An arginine on a strand of the target, a ribonuclease P protein component, sits where both chains of this antibody Fv meet its surface. All structures and outcomes here come from computation, and none has been measured.

Target: MIVPIRERRTFQALRTNGTRVRRGPLSVVFVADDANGPPRVAYAMSKRVGGAVVRNRLRRRLRAICSDLARTGRIPPGALLFSAGPEAARRNPDELRNDVVCLLDALQAHRFRAQVDR

Starting design: VH: EVQLVESGGGLVQPGRSLRLSCTASGFTFSEYFMSWVRQAPGKGLEWVAEITSKVFKYHTEYAESVKGRFTISRDDSKSIVYLQMNSLRTEDTALYYCTRRSFVIDPETFEVPFFMDVWGKGTTVTVSS VL: DIQMTQSPSSVSASVGDRVTITCRASQSISTYLNWYQQKPGKAPKLLIYAASSLDSGVPSRFSGSGSGTDFTLTISSLQPEDFASYFCQQTFMIKPTFGGGTKVEME

In silico complex, binder last:
Amino acid sequence: MIVPIRERRTFQALRTNGTRVRRGPLSVVFVADDANGPPRVAYAMSKRVGGAVVRNRLRRRLRAICSDLARTGRIPPGALLFSAGPEAARRNPDELRNDVVCLLDALQAHRFRAQVDR
Amino acid sequence: EVQLVESGGGLVQPGRSLRLSCTASGFTFSEYFMSWVRQAPGKGLEWVAEITSKVFKYHTEYAESVKGRFTISRDDSKSIVYLQMNSLRTEDTALYYCTRRSFVIDPETFEVPFFMDVWGKGTTVTVSS
Amino acid sequence: DIQMTQSPSSVSASVGDRVTITCRASQSISTYLNWYQQKPGKAPKLLIYAASSLDSGVPSRFSGSGSGTDFTLTISSLQPEDFASYFCQQTFMIKPTFGGGTKVEME
């Protein structure tokens, strides 16, 4: 289960302490917490994605992916802000899901400092 | 000093089972996803399976050719990844590599490519009557 | 699944030659393509990730390019230790797939 981010202080924590990763037209900012509650998720759609109908459809697609991934425990505990650029609306369902999965995998490894230097 | 060492290969008859082990050292095993890749004699590379870390509840993925027959698992306390292979077929004959899945985060773009940066020497599985 | 087609399947070359290997994806994979080198009897070794980024310690004579569906690996001046098989790999999807390989052998 996922729930929306409701509190201004959570958005401020994302801005000041968040870890950012990107996969193509999608990015996410994440702040870990020790709470046992569900992941808290918000979605920011650039106006360059399209009009309100296009942006709302993309938001619904991302929410559905996140809800499904939360059922299998793939979303780390904490707060997540997804952002989408112009090309995100053109991703097919499998591509968009894989973008989200790759972002979540990277957040997990970065949280535990498993990142490999290059 | 980063190492992966596979074991458990051998000669088995079709329909039998075999369990491969891969012992990791020199890195924080529990933080990495792990994979198995196989190579049939004289052939190319085929990805077989992957297992995530504890935070992602050890989620698994399988190639269609092995789904339902193979099970990947891990023991983080021992730094071992396993591949349980049931209902073996002659086409499963291959050298089986254990691999570490890694990525980088580009510091300028935040882009995240991933790859297999550490490979074991492999363990040979031969399925023959 | 995304199919990766490598060509040629083999190439005969001499030390000092420029060698170019191609890899074609069945659909766009952006720049999420890796190259691996495998010497006889050895495990694969990562050479290039993200189409064009050299892994640490890889000699600068190796280079990668491309995006979308068409990718190349170039060895600018072949050295004796470069006789090996080379494999591309897409990681656009979380289930990666490899190309069939290209064997670079001594003429």

Numbering is sequential along each chain, making that arginine R23. Each variant is compared with the reference, the best design so far, and its replacements are kept only where stated.

The first variant changes F to E at position 110 and F to T at position 114, both in heavy-chain CDR3. F110 lies against target R20 and V21 and pairs its backbone with R22, while F114 touches target C102. The result is a large predicted loss. No reliable pose emerges; removing nonpolar packing may be responsible, but neither replacement can be blamed alone.

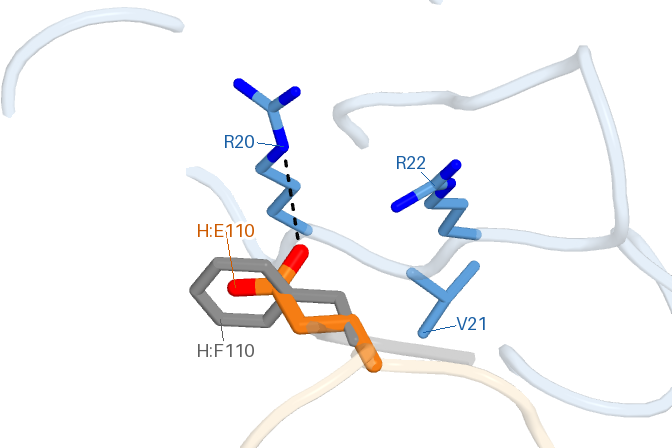
Heavy-chain F to E at position 110, with the old side chain gray, the new one orange, and target R20, V21 and R22 blue. In every panel, a dashed line is a polar contact in that particular model; the text counts only contacts that most of the models share.

In heavy-chain CDR1, E to S at position 31 replaces a residue resting on target A114. This brings a large predicted loss, with no dependable placement of the antibody. That contact hardly explains it, though negative charge may help near this arginine-rich target.

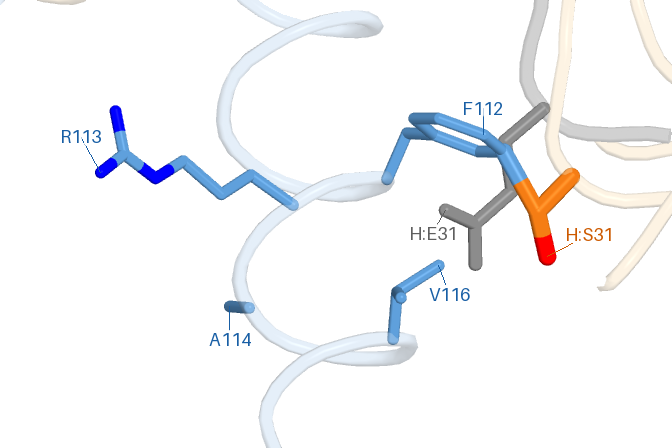
Heavy-chain E to S at position 31, beside target F112, R113 and A114.

Next comes V to Y at heavy-chain position 112. The valine touches target V21 and A106, and its backbone hydrogen-bonds to R22 and R23. A large predicted loss follows. The pose is uncertain, plausibly because tyrosine is too bulky for the space between strand and helix.

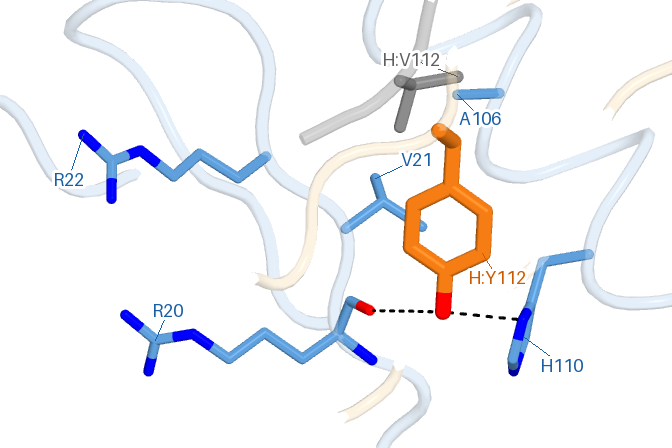
Heavy-chain V to Y at position 112, near target V21, R22 and A106.

Another heavy-chain variant combines V to D at position 112 with I to Q at position 105, where isoleucine contacts target V21, H110 and Q115. The predicted loss is again large, and no convincing complex forms. Both replacements put polar groups around target V21, which probably prefers nonpolar neighbors, although their effects cannot be separated.

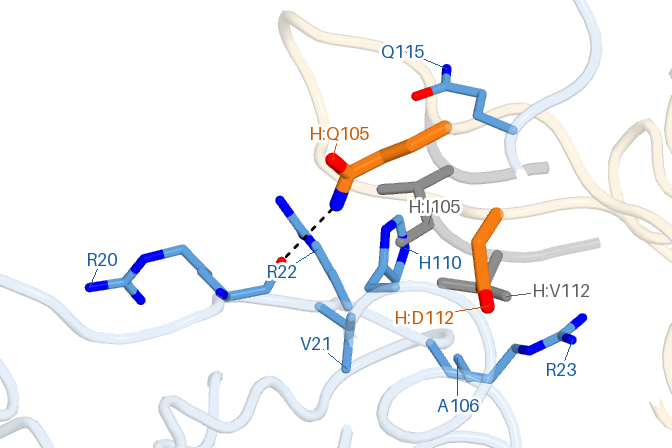
Heavy-chain V to D at position 112 and I to Q at position 105, with target V21, A106, H110 and Q115.

V to Q at heavy-chain position 55 accompanies Y to K at light-chain position 49. The CDR2 valine meets target Q108 and F112, and the framework tyrosine meets target R118. The prediction is essentially unchanged. In a shifted pose, glutamine still reaches F112 while lysine has no lasting contact, suggesting that neither original side chain is essential.

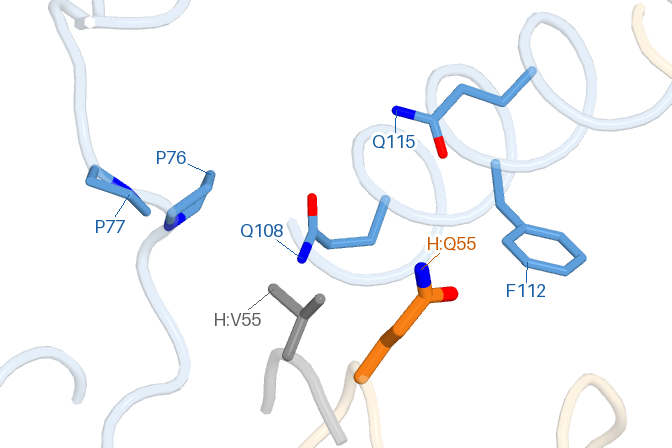
Heavy-chain V to Q at position 55, near target Q108 and F112.

F to W at heavy-chain position 114 enlarges the ring lying on target C102. The outcome is a large predicted loss. With no trustworthy pose, the reason is unclear, but tryptophan may not fit.

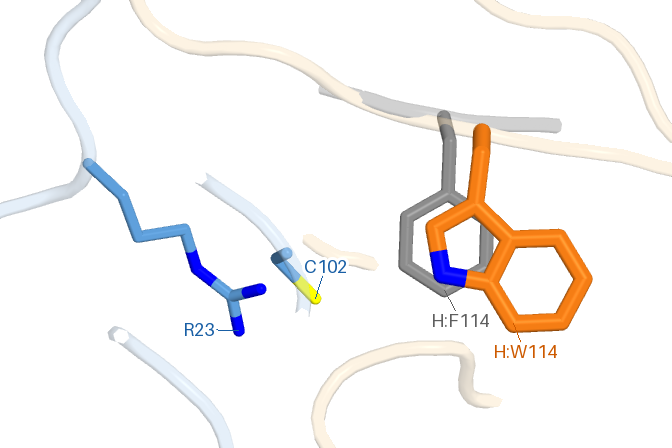
Heavy-chain F to W at position 114, beside target R23 and C102.

The heavy chain next takes S to V at position 53 and F to V at position 103. The CDR2 serine has no regular target partner, and the CDR3 phenylalanine sits against target helix residues A106 and A109. This gives a large predicted gain and becomes the reference. V103 keeps those helix contacts, V53 makes no steady ones, and the pose shifts, shedding some contacts elsewhere. A smaller residue at 103 may let the loop settle better, but the credit belongs to the pair.

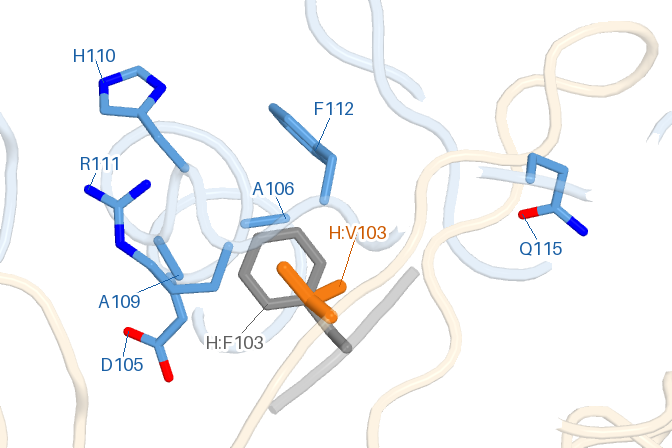
Heavy-chain F to V at position 103, with target A106 and A109.

F to Y at heavy-chain position 56 comes with D to Y at light-chain position 55, each in CDR2. The phenylalanine now touches target R74, P76, D105 and Q108, while the aspartate has no persistent contact. A predicted gain results, and both replacements carry forward. Heavy-chain Y56 retains that packing, adds target L104, and hydrogen-bonds to the backbone of L104, D105 and Q108. Its hydroxyl is the likelier explanation, since light-chain Y55 finds no steady partner.

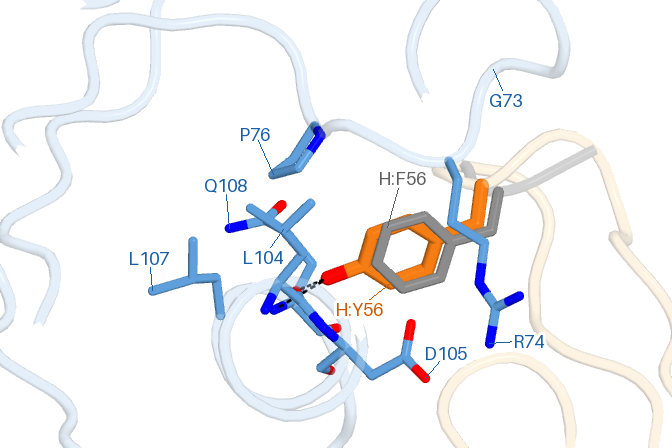
Heavy-chain F to Y at position 56, among target R74, P76, L104, D105 and Q108.

In the light chain, Q to H at position 27 joins F to R at position 92. Q27 hydrogen-bonds to target E95, while F92 leans on target R91 and bonds through its backbone to N98. Neither a gain nor a loss is predicted. H27 loses the bond, and R92 forms a salt bridge with target D99 but lies near positively charged R91, so the effects may cancel.

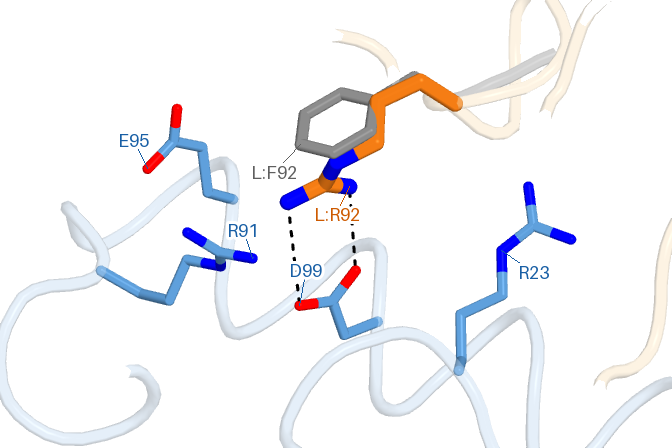
Light-chain F to R at position 92, near target R91, E95 and D99.

V to Y at heavy-chain position 104 alters a CDR3 residue touching target F112 and A114. The prediction holds level. Tyrosine keeps only F112, so the extra bulk seems tolerated without being useful.

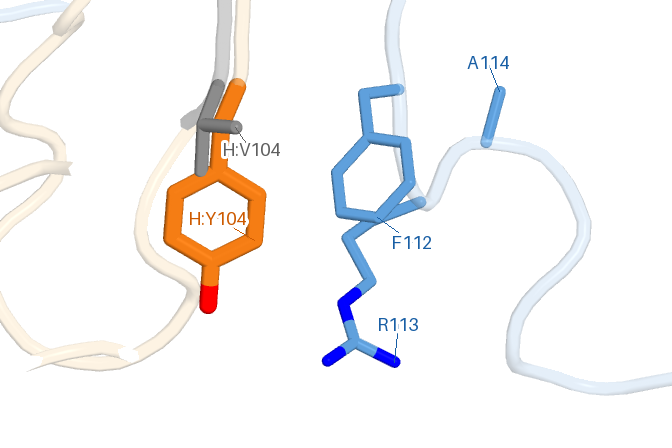
Heavy-chain V to Y at position 104, beside target F112 and A114.

Y to L at light-chain position 55 replaces a ring with no stable hold on the target. The variant roughly ties the reference. Leucine is equally unengaged, suggesting that the earlier paired gain does not require tyrosine here.

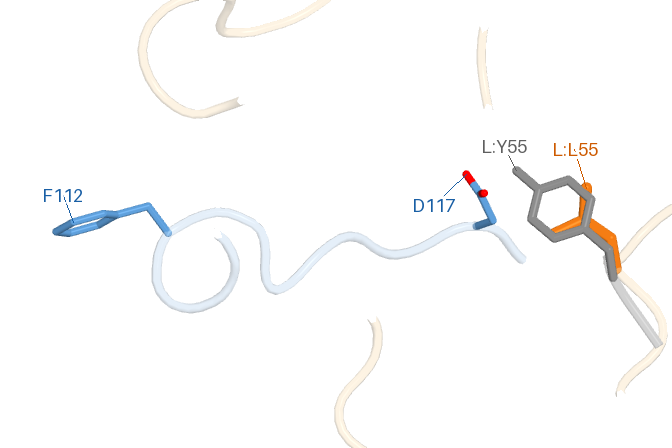
Light-chain Y to L at position 55, with target F112 and D117.

P to Y at heavy-chain position 113 changes a CDR3 residue lacking consistent target contact. This yields a predicted gain and a new reference. Tyrosine only grazes target R23, but other contacts rearrange. Heavy-chain R101 gains a salt bridge to target D105, and heavy-chain V53 and Y56 reach target Q108 and I75, respectively. Meanwhile Y56 lets go of D105, and heavy-chain E61 loses its bridge to target R74. The benefit is probably indirect, perhaps because removing proline frees the loop backbone.

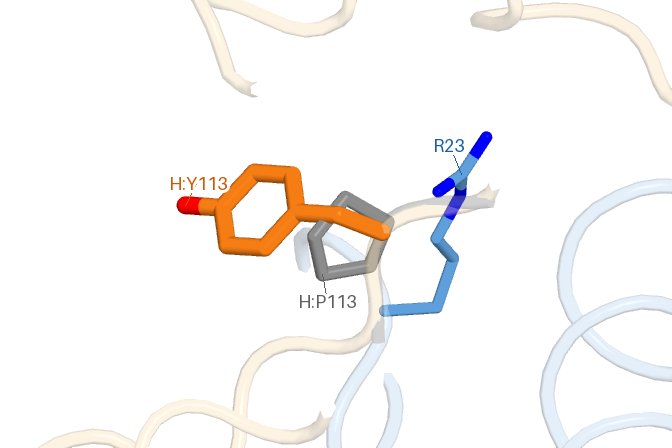
Heavy-chain P to Y at position 113, beside target R23.

V to K at heavy-chain position 104 is paired with Y to H at light-chain position 55. The valine rests on target A114, and the tyrosine now brushes target D117. Little changes in the prediction. Neither new residue holds a contact, so both positions appear peripheral.

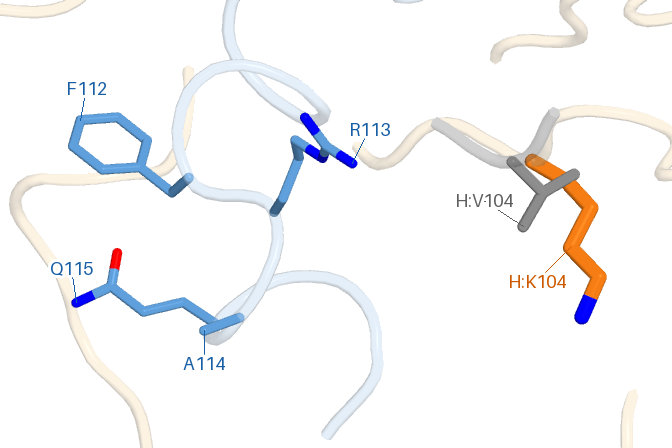
Heavy-chain V to K at position 104, near target F112, R113 and A114.

Y to K at position 32 and F to K at position 110 replace heavy-chain rings that lie on target F112 and on target R20 and V21, respectively. The predicted result matches the reference. K32 loses its contact, but K110 preserves both the packing and the backbone pairing with target R22. Lysine's long hydrocarbon stem can apparently stand in for the ring, so the first variant's loss may reflect glutamate specifically, threonine at 114, or both.

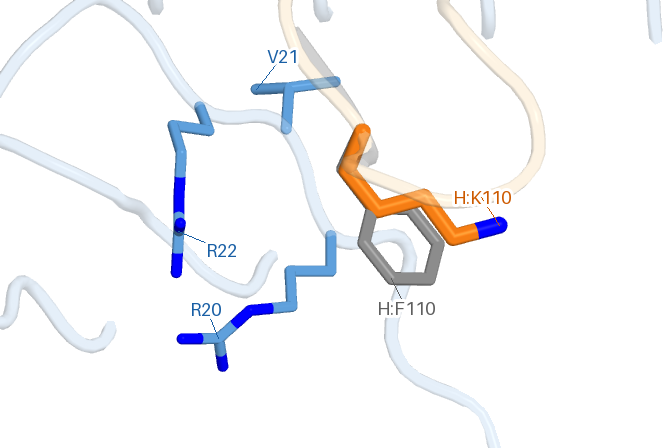
Heavy-chain F to K at position 110, with target R20, V21 and R22.

The best design overall is the reference that introduces heavy-chain Y113, also carrying heavy-chain V53, Y56 and V103 and light-chain Y55. It shows a large predicted gain over the start, with a confidently modelled interface.

Final design: VH: EVQLVESGGGLVQPGRSLRLSCTASGFTFSEYFMSWVRQAPGKGLEWVAEITVKVYKYHTEYAESVKGRFTISRDDSKSIVYLQMNSLRTEDTALYYCTRRSVVIDPETFEVYFFMDVWGKGTTVTVSS VL: DIQMTQSPSSVSASVGDRVTITCRASQSISTYLNWYQQKPGKAPKLLIYAASSLYSGVPSRFSGSGSGTDFTLTISSLQPEDFASYFCQQTFMIKPTFGGGTKVEME

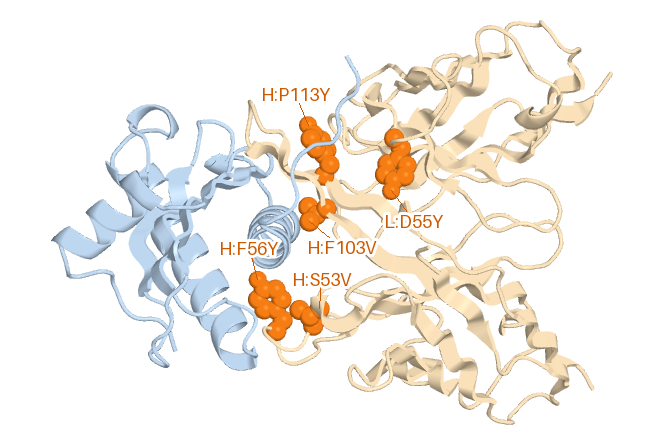
The final complex, with the target pale blue, the binder pale orange, and side chains that differ from the start as orange spheres.

The predictions favor a heavy-chain CDR3 whose backbone pairs with target R22 through positions 110 and 112, while light-chain Y32 and residues 91 to 94 engage the region around target R23 and N98. On the heavy chain, they favor phenylalanine or lysine at 110, compact nonpolar valine at 112, tyrosine over proline at 113, phenylalanine at 114 and glutamate at 31, which finally forms a salt bridge with target R111. Paired replacements lend less direct support to heavy-chain valines at 53 and 103, isoleucine at 105, and a tyrosine at 56 that both packs and hydrogen-bonds. Heavy-chain 104 and light-chain 55 accept varied chemistry. The heavy-chain changes that the predictions disfavor are serine at 31, extra bulk at 112 or 114, and polar replacements made together at 105 and 112 or at 110 and 114.